The target is a cyclase family protein from Halobacteria.

Target sequence: MTLYDLTRQVEDGMPTYPGDPEVRVTPHATADADGYRVTALELGTHAGTHVDAPSHVLEDGATLGEFDLDTFRFGARVVDVPNLGPRGVITPEAVPDAGVDLVLFHTGWDEHWGTDRYREHPYLSREAAERCARRGLAVGLDCFSPDPTPDPNAEVGGGGQEEDDHDRRNWAHGRRDDYSDYGAPAHRALLGAELLVFENLVGLGRLPERCTVSAFPLRVDADGAPARVVAETGTRGAE

Starting minibinder sequence: MTIQEAIQAFRRFAKRHGIKEMKIALRLEPGQGRKWVFVDQNGREHVADNVEEFRRLLARWLRENER

Modelled complex:
């Protein structure tokens, strides 16, 4: 049995999705002053490596507390899509057959963490996300999101569009009828089927094609939570 | 009816009637893989082996309980 940690380290000031709460990791008590150490953590529910619950984008969607513990363990298939480039589209042909519970899309984009390029990640087409949902597949990515992330330099970046209030309102407010290129069609397709979404994974390139994933979130009854995501391989006999 | 529409209708029914016992679960069964389960307003479990069977069970339940 070999364990692989697929989880981004939580660090003071680490990247967050545009508009989300900042991450703070600061001393509260110190050995010199207090004789012991306590560290304060401030973070949003979607900071770092985390899981999305349906309530993230759906008004009447389930929160994390409504999912049984068994839901956070998966038979997983890794799908390599390393050559998509900025804002590359993961198409339905990449979606594996039913027979696993989770697909991990390895884009290699985790290497851009902490840079502007990280926002230019590959994403799922609406049709690919819908295929995952029809096949009962939860999704994990080494990207900010399964949907395009807004690019503040859209006129330079090419794939984005000028921000206007309607586009921002639809995306930020999670409206179901907004199936535009910059809406949240992948989130809605997956979370609407109560299939969990794992974002900001790391190290997917180390994994064999099949593995078992355990991904237990912080026990907060909310729209998402940071999770420790671990892949397990080997020792189960012939595969 | 899509699986998303069926789940939404189930959740709306539970909210409208204030029934906390109604739930959806994805259960990992040792040796059998993942099961799709919903618990209806009477506490009865409905179990499917895959998402398409689950969609059909929900759609049937909705038709029998539609208001």
């Amino acid at each position: 049995m070999t364990l692989y940690d697929l989880t981004r380290q939580v660090e003071d000031g680490m990247p967050t999705y545009p508009g989300d709460p900042e991450v703070r990791v600061t001393p509260h008590a110190t050995a010199d002053a207090d004789g012991y150490r306590v560290t304060a953590l401030e973070l949003g529910t979607h900071a770092g490596t985390h899981v999305d619950a349906p309530s993230h984008v759906l008004e009447d969607g389930a929160t994390l507390g409504e999912f049984d513990l068994d839901t956070f363990r998966f038979g997983a298939r890794v799908v390599d899509v390393p050559n998509l480039g900025p804002r590359g589209v993961i198409t339905p042909e990449a979606v594996p057959d039913a027979g696993v519970d989770l697909v991990l899309f390895h884009t290699g984009w985790d290497e851009h963490w902490g840079t502007d390029r990280y926002r230019e990640h590959p994403y799922l087409s609406r049709e690919a996300a819908e295929r995952c949902a029809r096949r009962g597949l939860a999704v994990g990515l080494d990207c900010f999101s399964p949907d395009p992330t807004p690019d503040p330099n859209a006129e330079v970046g090419g794939g984005g569009q000028e921000e206007d209030d309607h586009d921002r309102r639809n995306w930020a407010h999670g409206r179901r009828d907004d199936y535009s290129d910059y809406g949240a069609p992948a989130h809605r397709a997956l979370l609407g089927a109560e299939l969990l979404v794992f974002e900001n994974l790391v190290g997917l390139g180390r994994l064999p094609e099949r593995c078992t994933v355990s991904a237990f979130p912080l026990r907060v009854d909310a729209d998402g939570a940071p999770a420790r995501v671990v892949a397990e391989t080997g020792t189960r006999g012939a595969e | 009816m899509t699986i998303q529409e069926a789940i939404q209708a189930f959740r709306r029914f539970a909210k409208r009637h204030g029934i906390k016992e109604m739930k959806i679960a994805l259960r990992l069964e040792p040796g059998q893989g993942r099961k799709w389960v919903f618990v209806d307003q009477n506490g009865r479990e409905h179990v499917a082996d895959n998402v398409e069977e689950f969609r059909r069970l929900l759609a049937r339940w909705l038709r029998e309980n539609e208001r």

All structures and binding effects described here are computed predictions, not experimental results.

The first trial makes two replacements in the binder, Gln4Val and Arg27His. Gln4, in the first helix, hydrogen-bonds to the backbone of target Ala189 and rests against Gly192, while Arg27, in the first strand, grazes target Asp70. Predicted affinity falls. The variant has no reliable bound structure, so neither replacement can be singled out, and the starting design remains the incumbent.

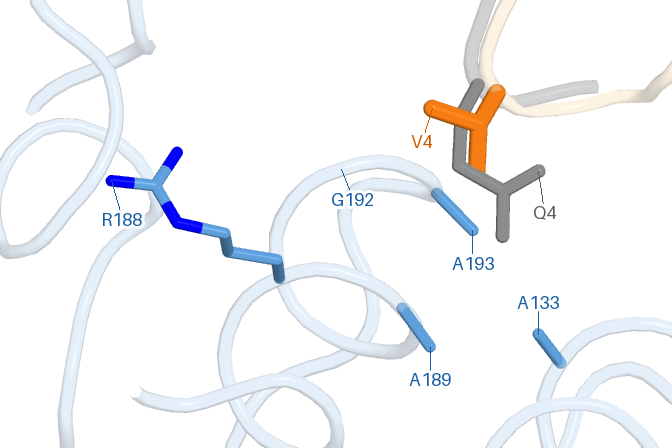
Gln4Val near target Ala189, Gly192 and Ala193, with the old side chain in gray, the new one in orange and target residues in blue. These views use one predicted model apiece and draw its polar contacts as dashes; the text goes by what most predictions agree on, which may be fewer bonds.

The second trial pairs Gln4Ser with Trp36Phe. Gln4 again gives up its place by target Ala189 and Gly192, and Trp36, in the second strand, lies against target Leu195. The predicted effect is strongly negative. No trustworthy placement emerges, though both new side chains are smaller and may cover less of the target.

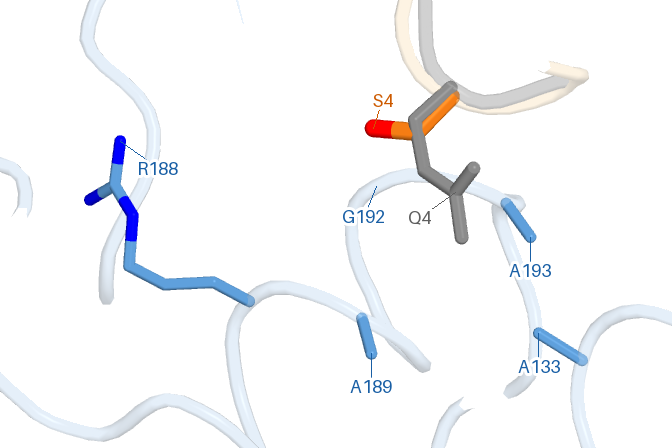
Gln4Ser beside target Ala189, Gly192 and Ala193.

Next come Ile3Val and Arg34Glu. Ile3 packs against target Ala193 from the first helix. Arg34, in the second strand, hydrogen-bonds to the backbone of target Thr71 and Arg73 and touches Phe74 and Asp101. The modelled interaction gets much weaker, and the binder's position becomes uncertain. Glutamate cannot donate those hydrogen bonds, and it would bring negative charge toward the target's Asp101.

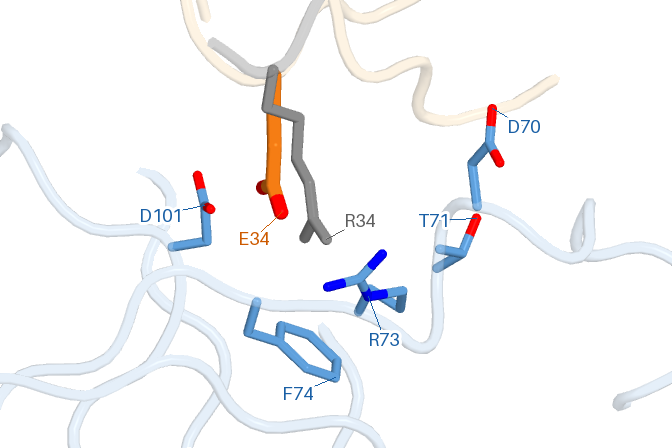
Arg34Glu laid onto the earlier design's pose, near target Thr71, Arg73, Phe74 and Asp101.

Trial four combines Ile3Leu, at the contact with target Ala193, with Arg34Glu, at the bonds to the target backbone. Predicted affinity drops sharply, again without a dependable structure. The shared charge reversal is the natural suspect, but it is never tested apart from a change to Ile3.

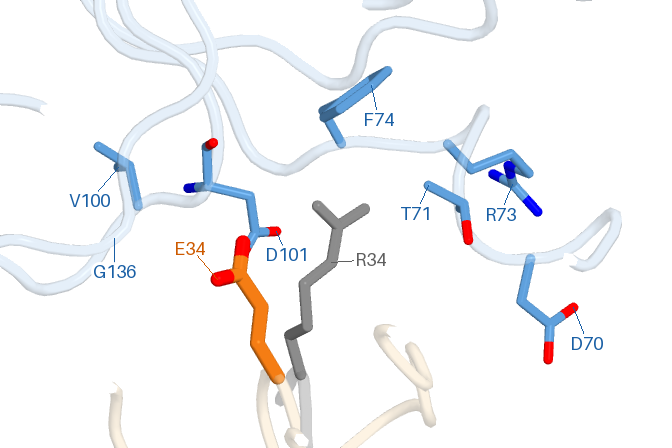
Arg34Glu superimposed on the earlier design's pose, among target Thr71, Arg73, Phe74 and Asp101.

In trial five, the replacements are Arg11Asn and Trp36Gln. Arg11 reaches from the first helix to form salt bridges with target Glu66 and Glu194, and Trp36 covers target Leu195. The predicted effect is negative, and large. The complex is too uncertain to read, but a short, neutral asparagine cannot make salt bridges, and glutamine is a poor partner for leucine.

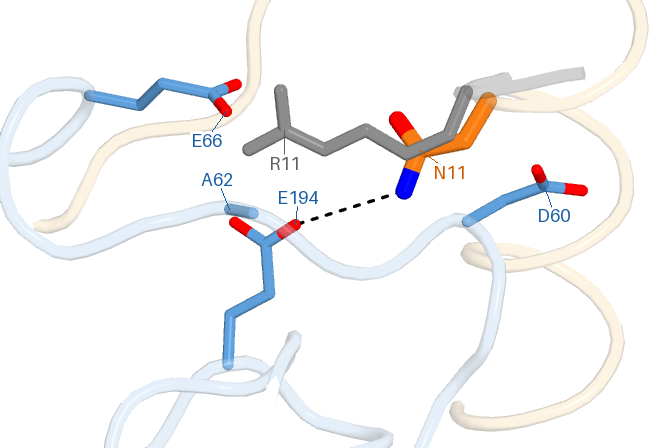
Arg11Asn with target Glu66 and Glu194.

Trial six brings Glu5Lys and Ala25Gly. Glu5, in the first helix, has no stable contact with the target, and Ala25, in the first strand, only brushes target Asp68. Here the modelled interaction weakens greatly, leaving no credible placement. Such marginal contacts do not explain the loss, although glycine may loosen the strand.

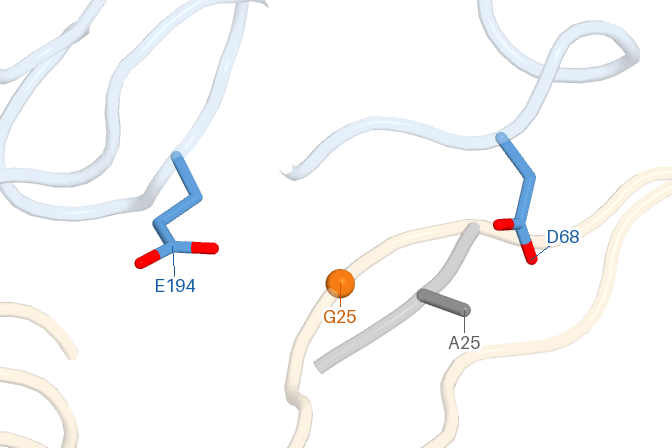
Ala25Gly laid onto the earlier design's pose, near target Asp68 and Glu194.

The seventh trial makes Ile19Leu in a loop and Val39Ile in the second strand, where neither original residue steadily touches the target. Predicted affinity is essentially unchanged. The new residues also stay clear of the interface and keep a similar hydrophobic character. The starting design is still the incumbent.

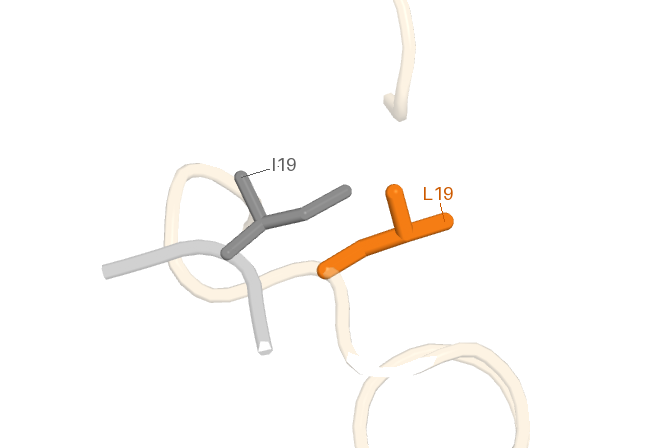
Ile19Leu, with no target residue close enough to draw.

Trial eight joins Glu5Ile to Val51Ile. Glu5 has no lasting target contact, while Val51, in the second helix, sits against target Arg134, Arg135 and Gly136. The predicted effect is positive, and this variant becomes the incumbent. Ile5 stays off the target, Ile51 packs only on Gly136, and binder Ile24 loses its contact with target Glu194. These contacts do not account for the gain, though the larger isoleucine may fit position 51 better.

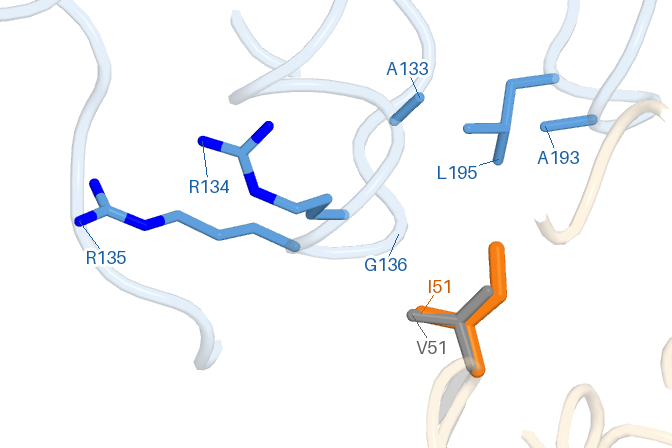
Val51Ile beside target Arg134, Arg135, Gly136 and Leu195.

Trial nine introduces Gln4Pro and Leu26Gln. In the incumbent, Gln4 bonds to the backbone of target Ala189 and packs against Gly192 and Ala193. Leu26, in the first strand, now only skims target Asp70 and Thr71. Predicted affinity rises, and both replacements are carried forward.

Pro4 keeps the packing without the hydrogen bond, so that bond appears dispensable, and proline is often comfortable in a helix's first turn. Gln26 hydrogen-bonds to the backbone of target Glu194, which a leucine side chain cannot do. Elsewhere, binder Ile51 gains contact with target Leu195, and binder Arg34 lets go of target Thr71. Either replacement could be responsible for the gain.

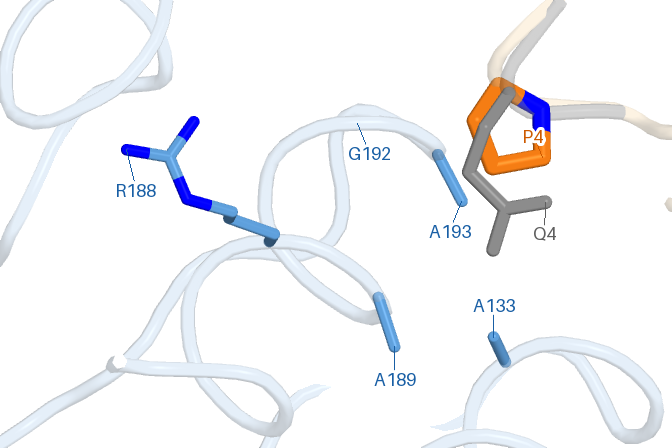
Gln4Pro next to target Ala189, Gly192 and Ala193.

The tenth trial makes Glu21Arg and Glu66Leu, both in binder loops with no steady target contact. The modelled interaction gets stronger, giving a new incumbent. Neither new residue engages the target, so contacts offer no explanation. One possibility is that a more positively charged binder suits this acidic target surface.

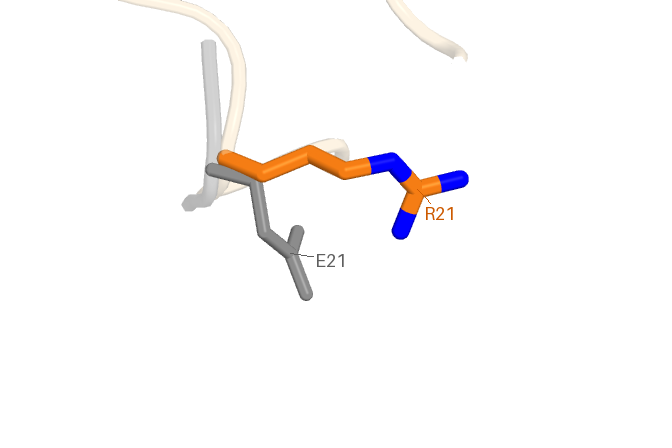
Glu21Arg, with no target residue within drawing range.

Trial eleven tests Lys15Arg and Ile51Arg. Lys15, in the first helix, forms a salt bridge with target Asp60, and Ile51 packs against target Gly136 and Leu195. Predicted affinity falls steeply. Arg15 trades the salt bridge for packing and a hydrogen bond to Asp60's backbone. Arg51 keeps the old contacts, touches target Arg134 and bonds to the backbone of Ala133 and Ala193. The added bonds may not repay the lost salt bridge, or the cost of putting positive charge beside the target's arginines.

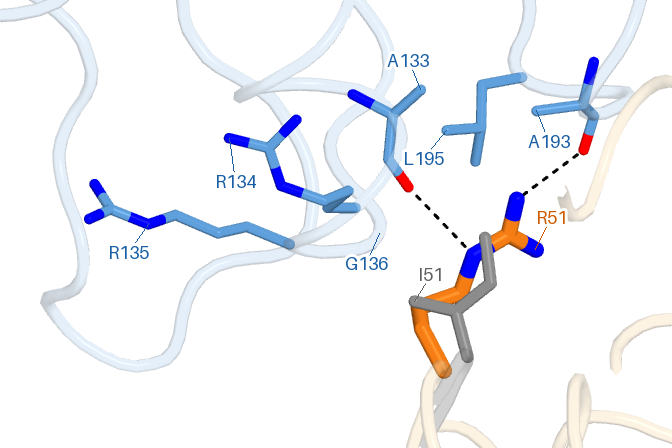
Ile51Arg among target Ala133, Arg134, Gly136, Ala193 and Leu195.

With trial twelve come Leu28Thr and Arg34Met. Leu28, in the first strand, makes a backbone hydrogen bond to target Asp70 and packs against Asp70 and Arg73. Arg34 now bonds to the backbone of those same residues and forms a salt bridge with target Asp101. The predicted effect is heavily negative. Thr28 makes only glancing contacts, and Met34 merely rests on Asp101. The pair probably costs the binder its hydrogen-bonded grip on this stretch of the target.

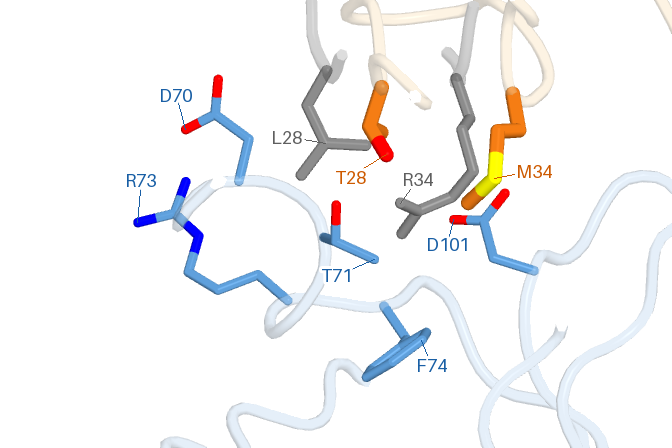
Arg34Met and Leu28Thr near target Asp70, Arg73 and Asp101.

Trial thirteen applies Pro4Leu and Arg11Trp. Pro4 lies against target Gly192 and Ala193, and Arg11 bridges target Glu66 and Glu194. The modelled interaction becomes far weaker. Leu4 touches only Gly192, and Trp11 offers a hydrogen bond to Glu194 but no charge. Binder Arg12 also loses its salt bridge to target Asp60, and binder Arg34 its bond to target Asp70. A little new packing elsewhere seems unable to offset the lost charge pairing.

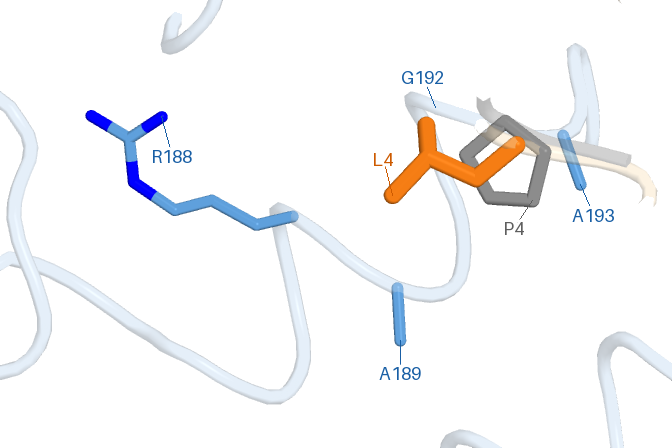
Pro4Leu by target Gly192 and Ala193.

In trial fourteen, Ala25Gly accompanies Arg27Ala. The original residues lightly touch target Asp68 and Asp70, respectively. The result is a large fall in predicted affinity. Gly25 grazes target Glu194, Ala27 has no steady contact, and binder Leu28 slips off target Arg73. Both variants containing Gly25 fare poorly, consistent with a loosened strand, though losing a positive charge near the target's Asp70 may also matter.

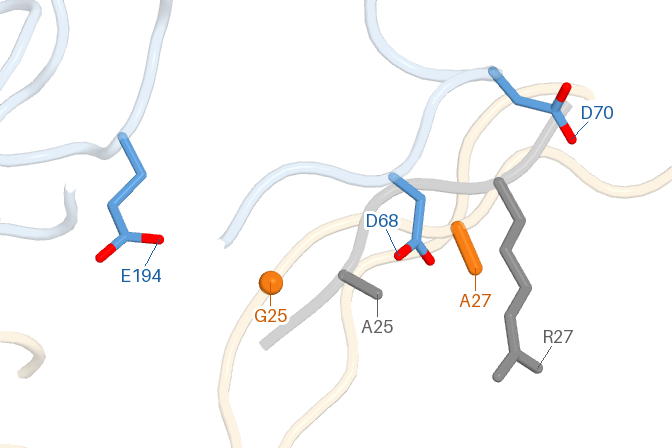
Ala25Gly and Arg27Ala with target Asp68, Asp70 and Glu194.

Trial fifteen combines Arg11Ile, at the salt bridges to target Glu66 and Glu194, with Arg27Asn, at the faint contact with target Asp70. The predicted effect is sharply negative, and no reliable complex results. Every variant lacking Arg11 has suffered badly, which suggests that its charge matters, although each carries a second replacement.

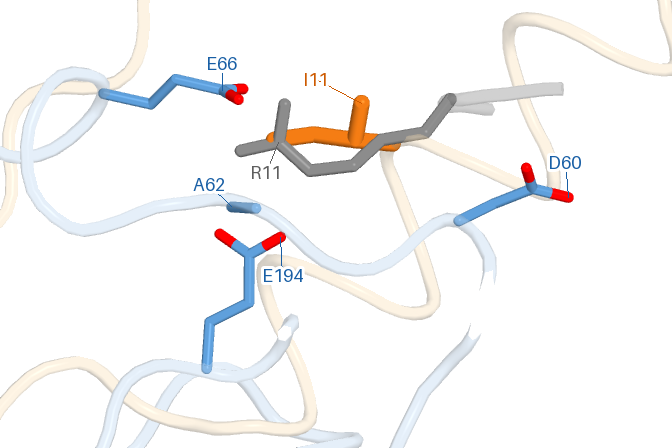
Arg11Ile placed on the earlier design's pose, near target Glu66 and Glu194.

For trial sixteen, the replacements are Leu28Lys and Ile51Val. Leu28 holds target Asp70 and Arg73, while Ile51 meets target Gly136 and Leu195. The modelled interaction weakens. Lys28 finds a salt bridge with target Asp101 but gives up leucine's contacts, and binder Arg34 loses its bond to target Asp70. Val51 no longer reaches Leu195. The new charge pair apparently does not make up for the poorer fit.

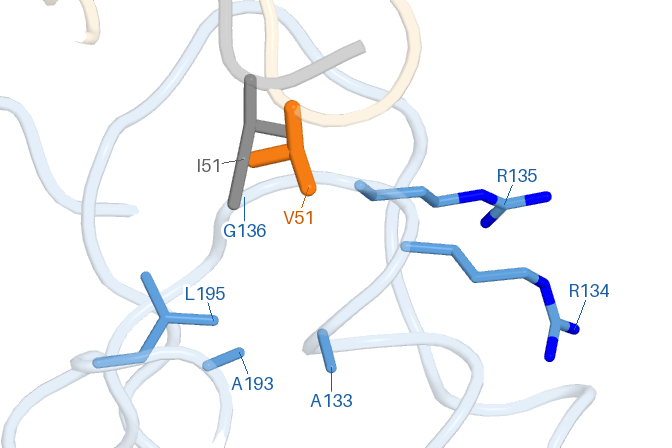
Ile51Val near target Gly136 and Leu195.

Trial seventeen makes Ile7Val and Trp36Phe. Ile7, in the first helix, packs against target Ala193 and Glu194, and Trp36 against target Leu195. Predicted affinity falls. Val7 retains only Glu194, and Phe36 just skirts target Gly136 and Leu195. Both smaller side chains probably leave the interface less well filled.

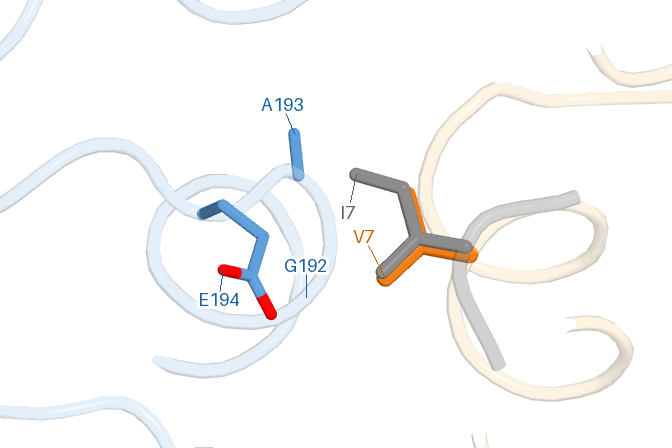
Ile7Val beside target Ala193 and Glu194.

The best design overall is the incumbent from trial ten, which carries Gln4Pro, Glu5Ile, Glu21Arg, Leu26Gln, Val51Ile and Glu66Leu. Its predicted affinity is far above that of the starting design, and its interface is modelled with confidence.

Final sequence: MTIPIAIQAFRRFAKRHGIKRMKIAQRLEPGQGRKWVFVDQNGREHVADNIEEFRRLLARWLRENLR

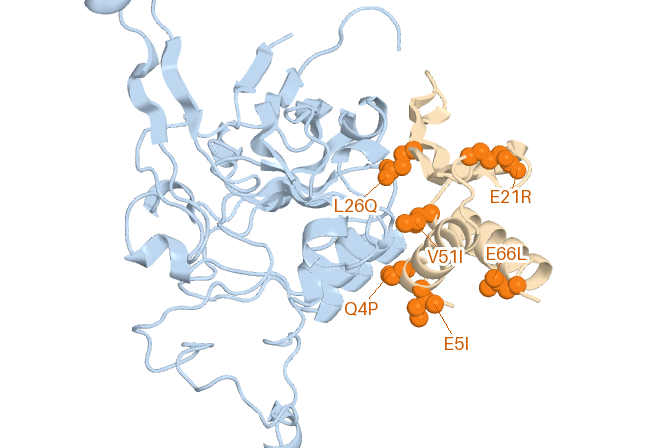
The whole final complex, with the target in pale blue, the binder in pale orange and side chains that differ from the start as orange spheres.

What does this target want from a binder? Since replacements always come in pairs, the lesson at any single position is an inference. The predictions favor close hydrophobic packing along target Gly192 to Leu195, supplied by the binder's Ile3, Pro4, Ile7 and Trp36, with Ile51 spanning target Gly136 and Leu195. They favor positive side chains facing the target's acids: Arg11 for Glu66 and Glu194, Arg12 and Lys15 for Asp60, and Arg34 for Asp101. They also favor hydrogen bonds to the target's backbone, from Gln26 to Glu194 and from Arg34 to Asp70 and Arg73, with Leu28 bonded and packed alongside.

On the same predictions, it is best to avoid removing the charge at binder positions 11 and 34, shrinking the side chains at 7, 36 and 51, or putting arginine at 51. Leu28 is worth keeping, as are Ala25 and Arg27, however faint their own contacts appear.